The starting design was an antibody Fv set against a TusA family sulfurtransferase from Sulfolobaceae. All structures were computer models, and every effect on binding was predicted by evaluating those models, not measured.

Target: MKELEIKDACPSGFIQLMEVWKNIKGEEEIIIRTPWGGMVDDLKNWCKETGNEFLGYEKNGSETLIRLKLKR

Starting design: VH: EVQLLESGGGLEQPGGSLRLSCVVSGFTSEFKFENWVRQAPGKGLEWVAIIIFDPFLIYHADSVKGRFTISRDDSKNTLFLQMNNLRAEDTAVYYCTTINVDSSYVTLDFWGQGTLVTVSS VL: DIVMTQSPLSLPVSPGEPASISCRSTQSLLSNGGNYLDWYLQKPGQSPQLLIYLASKRYSGVPDRFSGSGSGTYFTLKISRVEAEDFGVYYCVQLFQRFPTFGQGTKLEIK

A model of the two together, with the target as the first chain:
Amino acid sequence: MKELEIKDACPSGFIQLMEVWKNIKGEEEIIIRTPWGGMVDDLKNWCKETGNEFLGYEKNGSETLIRLKLKR
Amino acid sequence: EVQLLESGGGLEQPGGSLRLSCVVSGFTSEFKFENWVRQAPGKGLEWVAIIIFDPFLIYHADSVKGRFTISRDDSKNTLFLQMNNLRAEDTAVYYCTTINVDSSYVTLDFWGQGTLVTVSS
Amino acid sequence: DIVMTQSPLSLPVSPGEPASISCRSTQSLLSNGGNYLDWYLQKPGQSPQLLIYLASKRYSGVPDRFSGSGSGTYFTLKISRVEAEDFGVYYCVQLFQRFPTFGQGTKLEIK
């Protein structure tokens, strides 16, 4: 399971995720670690629009961990 | 050189519809963050909608949600704003603009000249 | 949503005098050592033009009489000596979220 840390401004964070998604083969689960709790709703919408799967999230201190299944 | 050119503004009655276009040229970023921003006469700037292209994500301001729809025709490199059920408060100059994302900064570098939408009876 | 609040909303100055405009955000714009706050000038009849990015960095071609400072939730734009071409409306803009939000604008006008 790959982990991706997103601490930049939201536009930069989306680009980081898109670069990861662009390079996967088949299906792959990832964990996104971010201080931005609002990213949960953004990634739900992103998965809905792109055909990727939102698996869930949890709070861990000041960070949020978001689990996705990326499909390419 | 990046250029944005808006069109499609005009005079319309409340409840009517207009479709705005913005032809985007010279922008080479793989990921595009394209916006509509409006400015009512004598008022400040207000964000209206964003489309994030490749992948495709759309967000609208609450004030226009359900009435306006941002879209894009990639083959023509053209951004659209479909405006339905127009209200007097939608009267504004509408700009298209792009968020430029570099490794170290985020800016609204590129703006069109604007197109005027007037909604009055 | 991040709300941006500017002060003052109107700022009369004489040419040659300094000017100072403040901007406050409802949450921090600081990430990875950068503050994602821009300053724009809109001259009458024109589109907004970028002056300052990352709170303090001057955009290409912007005179050094313009300076930006601040961090987190409070930011300041200063003009050391106002010139005739500087009159117009100044906006602070957050670019931290997936879409921008704008301060109300500060009209810099001749006293």

Numbering runs sequentially along each chain, and binder residues are marked VH or VL. VH covered a largely hydrophobic, helical patch of the target, comprising P11, F14, I15, M18 and W46, with a salt bridge from VH E30 to target K22. VL lay along the target loop from K7 to A9, reached W36, and paired VL R98 with target D42.

The first design swapped VL Y36F in CDR-L1, where the tyrosine rested on target A9. Predicted binding was about the same, and the start remained the current lead. The phenylalanine kept the A9 contact, suggesting that the hydroxyl added little.

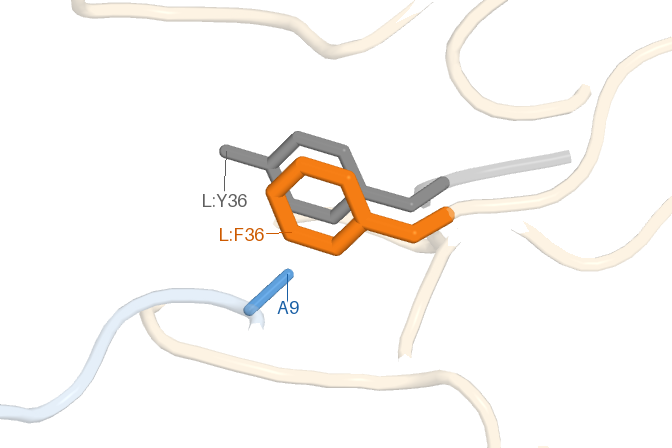
VL Y36F beside target A9, with the old side chain in gray, the new one in orange and target residues in blue. The close-ups each come from a single predicted structure, whose polar contacts are dashed; the discussion ignores those that don't recur across predictions.

Next came VH V101E with VL S31T. The CDR-H3 valine touched target S12 and I15, while the CDR-L1 serine lay against target D8 and hydrogen-bonded to the K7 backbone. The pair was predicted to bind worse and could not be placed reliably. A charge beside I15 may be costly, though the threonine could share the blame.

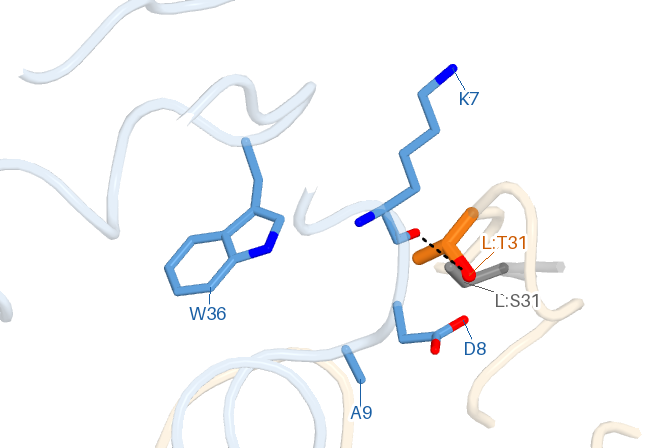
VL S31T with target K7, D8, A9 and W36.

VH F31S and VL Y36R replaced the rings lying on target I15 and M18 and on target A9, respectively. The modelled interface deteriorated, leaving no dependable geometry. Both swaps put polar side chains against nonpolar surface, a plausible cause.

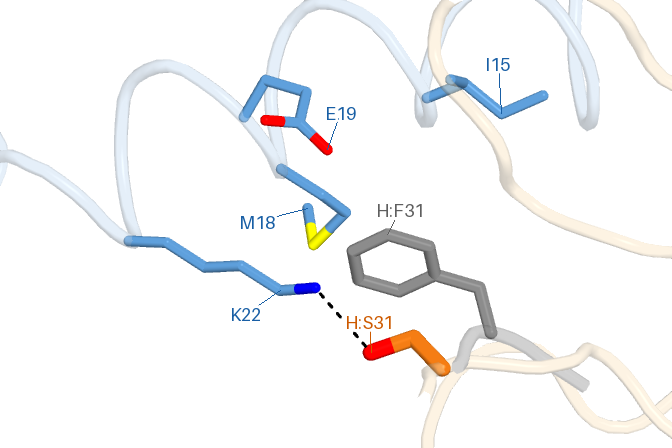
VH F31S with target I15, M18, E19 and K22.

In CDR-H2, VH F56L and I58Y changed residues that only grazed target E49 and N45, respectively. Predicted binding hardly moved. Both new side chains brushed E49, apparently too peripheral to matter.

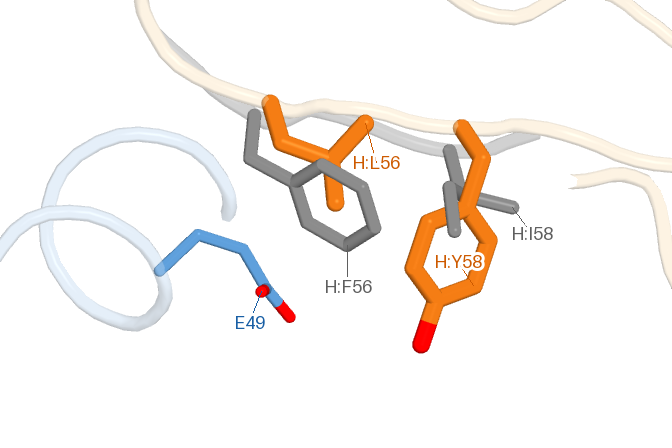
VH F56L and I58Y near target E49.

VL K57N altered a CDR-L2 lysine with no consistent target contact. The prediction was essentially unchanged. The asparagine also stayed clear, although VL S31 picked up target W36 and VH L57 lost target N45.

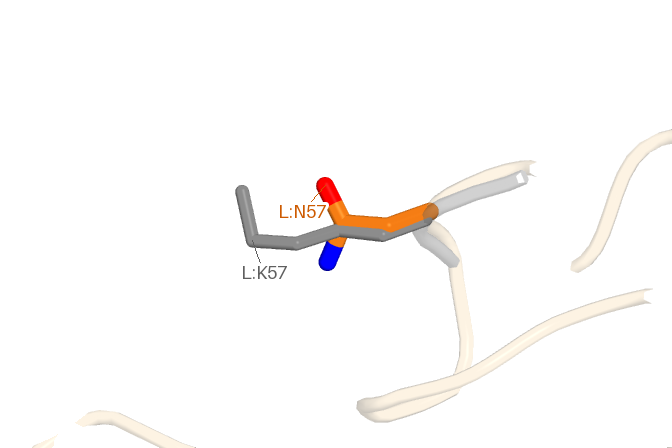
VL K57N, with the old binder laid onto the new pose and no target residue close enough to draw.

VH F33P was paired with VL L30I. The CDR-H1 phenylalanine covered target P11 and I15, whereas the leucine had no regular partner. This design was predicted to bind more weakly, and its position on the target was uncertain. Proline removes the ring and constrains the backbone, making it the likelier cause.

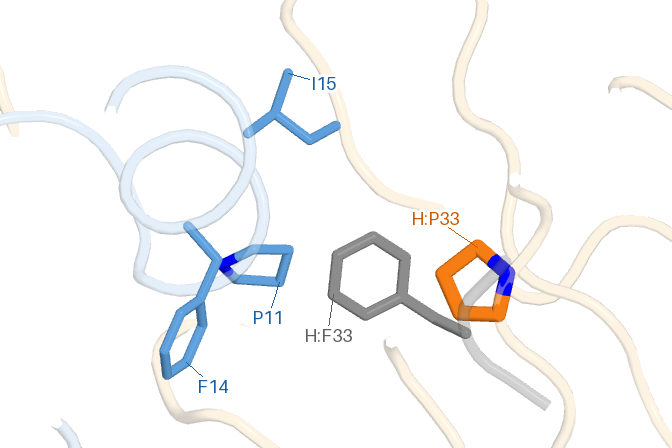
VH F33P laid onto the earlier design's pose, with target P11, F14 and I15.

VH F56S and L57R changed the ring skimming target E49 and the leucine nestled against target F14, N45 and W46. Predicted binding was far worse, with no trustworthy arrangement of the complex. Arginine probably suited that aromatic surface poorly, though it was not tested alone.

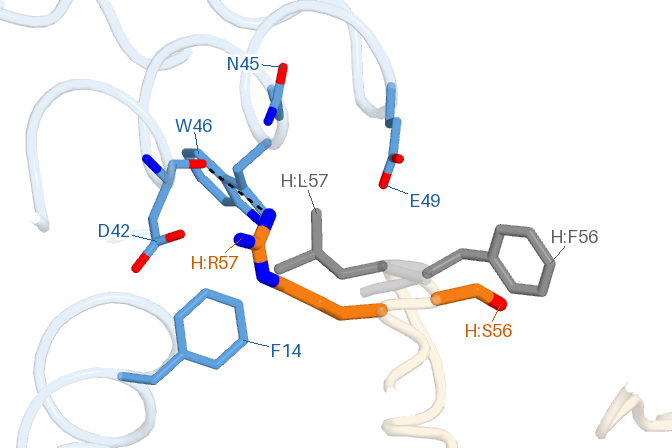
VH L57R and F56S with target F14, D42, N45, W46 and E49.

The following design combined VH F31Y, at the ring on target I15 and M18, with VH P55G, at a CDR-H2 proline lacking steady contacts. It was predicted to bind better and became the current lead. The tyrosine kept both contacts and added packing and a hydrogen bond with target E19. The glycine only brushed target E49, but nearby VH F53 gained target I15 and VH F56 gained target M18. The added hydroxyl, a more flexible loop, or both may have helped.

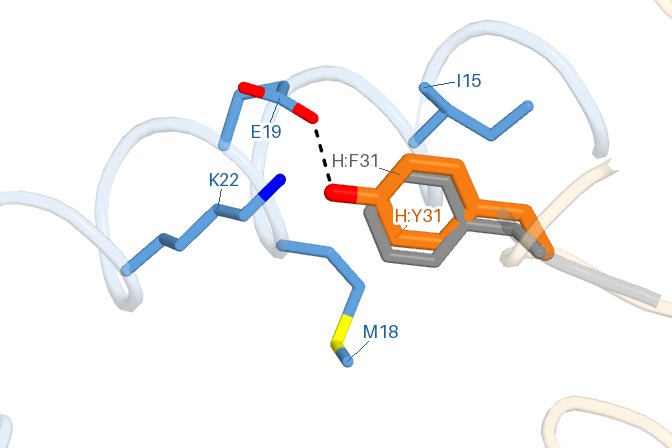
VH F31Y with target I15, M18, E19 and K22.

VH D54E and VL Y59A, in CDR-H2 and CDR-L2, replaced residues that made no sustained contact. The modelled interface held level. Neither replacement engaged the target.

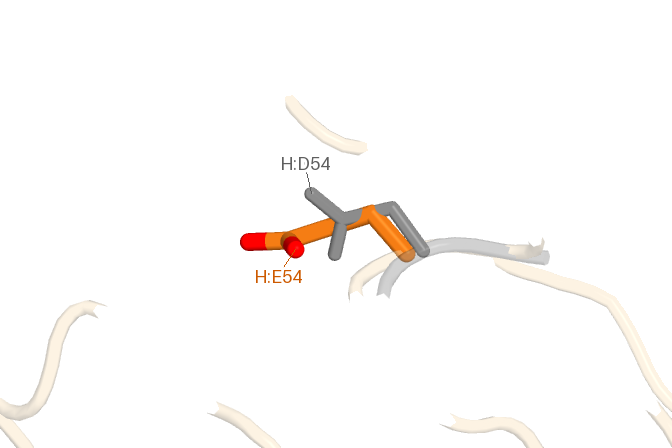
VH D54E, with no target residue near enough to draw.

VH Y31H came with VL Y36F, changing the tyrosines on target I15, M18 and E19 and on target A9. The design was predicted to bind much more weakly and found no convincing placement. Since VL Y36F had been neutral earlier, suspicion fell on the histidine, a smaller, more polar ring that may cover I15 and M18 poorly.

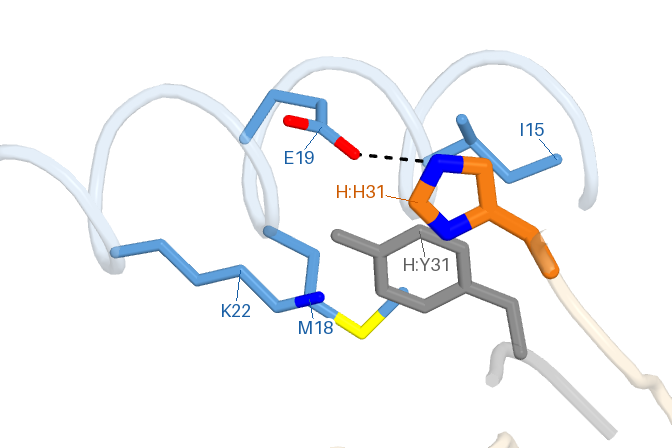
VH Y31H with target I15, M18, E19 and K22.

VH E30G and V101I were tried together. The glutamate bridged to target K22 while sitting near the like-charged E19, and the valine met target S12 and I15. The modelled interface deteriorated sharply, and the binding geometry became unreliable. Losing the salt bridge or crowding the valine's site could each explain it.

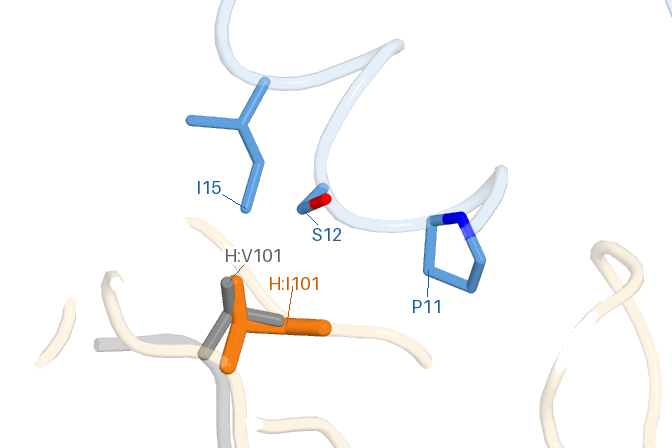
VH V101I with target P11, S12 and I15.

VL Q97D changed a CDR-L3 glutamine that lightly touched target C10 and P11. It was predicted to bind more tightly and was carried forward as the current lead. The aspartate made the same faint contacts, and VH V101 lost target S12, so the contacts did not explain the gain.

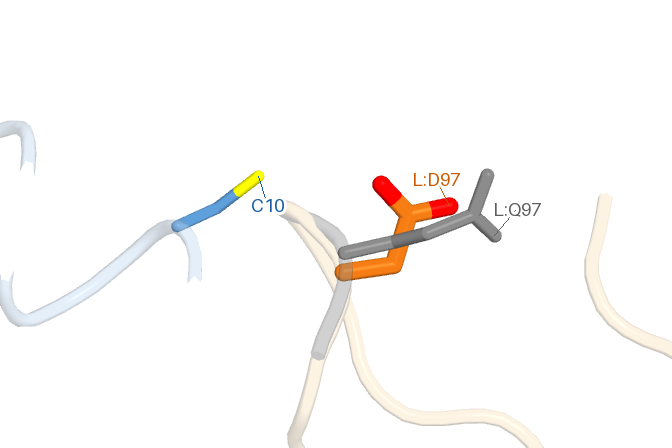
VL Q97D beside target C10.

VH Y31T and F53S replaced two rings. The tyrosine lay over target I15 and M18, by now hydrogen-bonding to both E19 and K22, and the phenylalanine covered target F14, I15 and M18. Predicted binding fell steeply. The threonine reached F14 and I15 without those hydrogen bonds, and the serine merely skimmed F14 and M18. The small side chains probably left the helix underpacked.

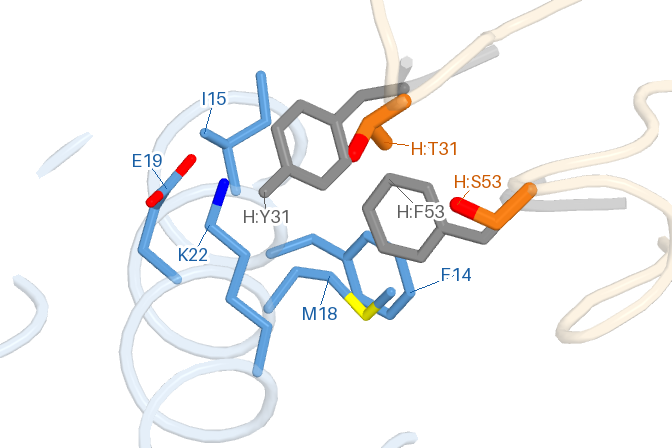
VH Y31T and F53S with target F14, I15, M18, E19 and K22.

VH F56L returned, this time with VL R98K. The phenylalanine now sat against target M18, W21 and T50, while the CDR-L3 arginine touched target F14 and formed the D42 salt bridge. Predicted binding stayed about level with the current lead. The leucine kept M18 and T50 and the lysine kept the bridge, which apparently sufficed despite some lost packing.

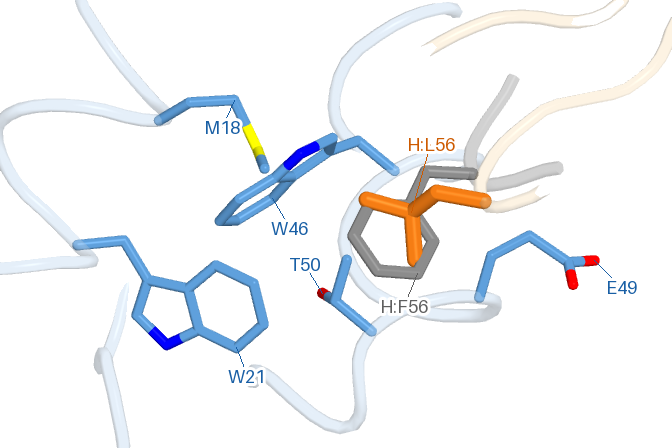
VH F56L with target M18, W21, W46, E49 and T50.

VH I52V and V101T altered the CDR-H2 isoleucine on target F14 and the valine on target I15. The pair was predicted to bind far worse. Both replacements made only glancing contact, and VH F56, L57 and V106 lost target W21, W46 and P11, respectively. A shorter side chain and a more polar one seem together to have loosened the hydrophobic core.

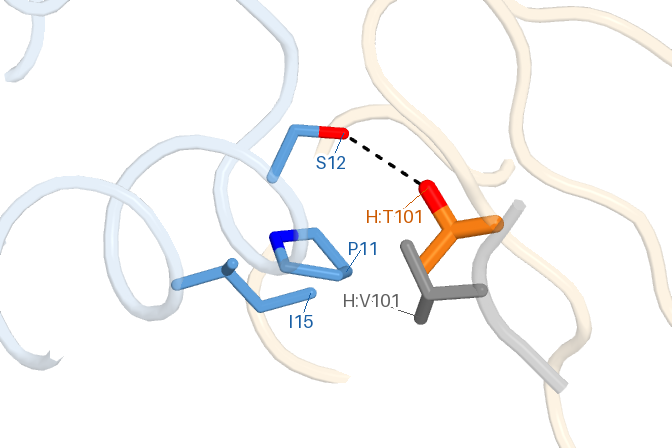
VH V101T with target P11, S12 and I15.

VH F56Y was combined with VL F96L. The VH ring contacted target M18, W21 and T50, while the CDR-L3 ring contacted target A9 and W36, its backbone hydrogen-bonded to that of target C10. The modelled interface improved, making this the current lead. Both replacements kept those contacts, and VH V101 regained target S12. A subtly better fit is possible, but neither swap could be credited alone.

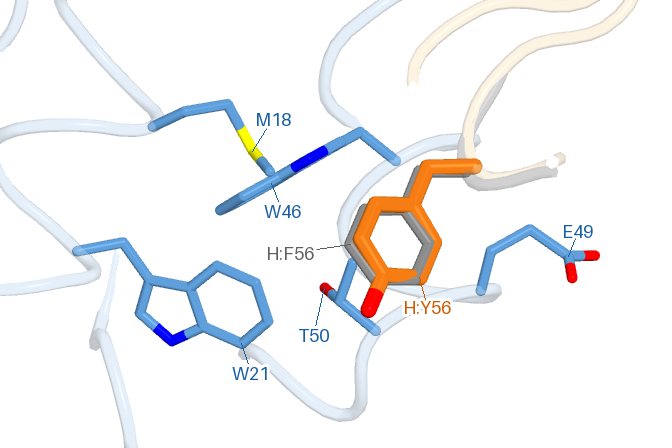
VH F56Y with target M18, W21, W46, E49 and T50.

VL S31W replaced the serine that hydrogen-bonded to the target K7 backbone and touched target W36. The design was predicted to bind much worse. The tryptophan spread over target K7, D8 and P35 and bonded to the K7 and D8 backbone, but it left W36, and VL N32 lost its hydrogen bond to D8. The bulky ring may have disturbed a close polar fit.

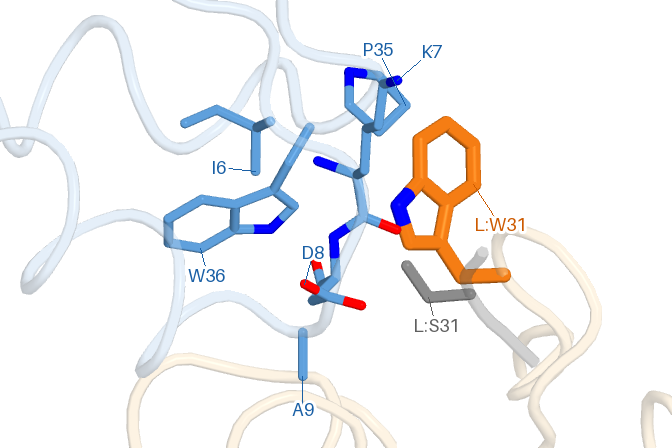
VL S31W with target I6, K7, D8, A9, P35 and W36.

The best design overall carried VH F31Y, P55G and F56Y with VL F96L and Q97D. It was predicted to bind far better than the start, and its interface was modelled with confidence.

Final design: VH: EVQLLESGGGLEQPGGSLRLSCVVSGFTSEYKFENWVRQAPGKGLEWVAIIIFDGYLIYHADSVKGRFTISRDDSKNTLFLQMNNLRAEDTAVYYCTTINVDSSYVTLDFWGQGTLVTVSS VL: DIVMTQSPLSLPVSPGEPASISCRSTQSLLSNGGNYLDWYLQKPGQSPQLLIYLASKRYSGVPDRFSGSGSGTYFTLKISRVEAEDFGVYYCVQLLDRFPTFGQGTKLEIK

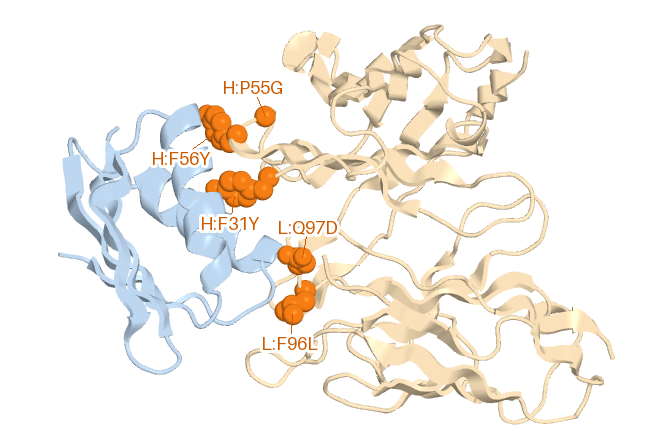
The final complex, with the target in pale blue, the binder in pale orange and side chains that differ from the start as orange spheres.

For this target, the predictions favor close hydrophobic cover of P11, F14, I15 and M18, supplied by aromatic rings at VH 31, 33 and 53 and aliphatic side chains at VH I52, L57 and V101. At VH 31 they favor tyrosine, which also reaches target E19, alongside glycine at VH 55. VH 56 accepts leucine or an aromatic ring near target M18 and T50, with tyrosine in the best design.

Around that core, they favor keeping VH E30 opposite target K22, a positive charge at VL 98 opposite target D42, and aspartate at VL 97. The target's K7 to C10 stretch suits small polar residues at VL 31 and 32, a ring at VL 36, and a hydrophobe at VL 96 with its backbone hydrogen bond intact. They disfavor bulk at VL 31 and, on evidence mostly from paired swaps, shrinking the core side chains or making them polar or charged.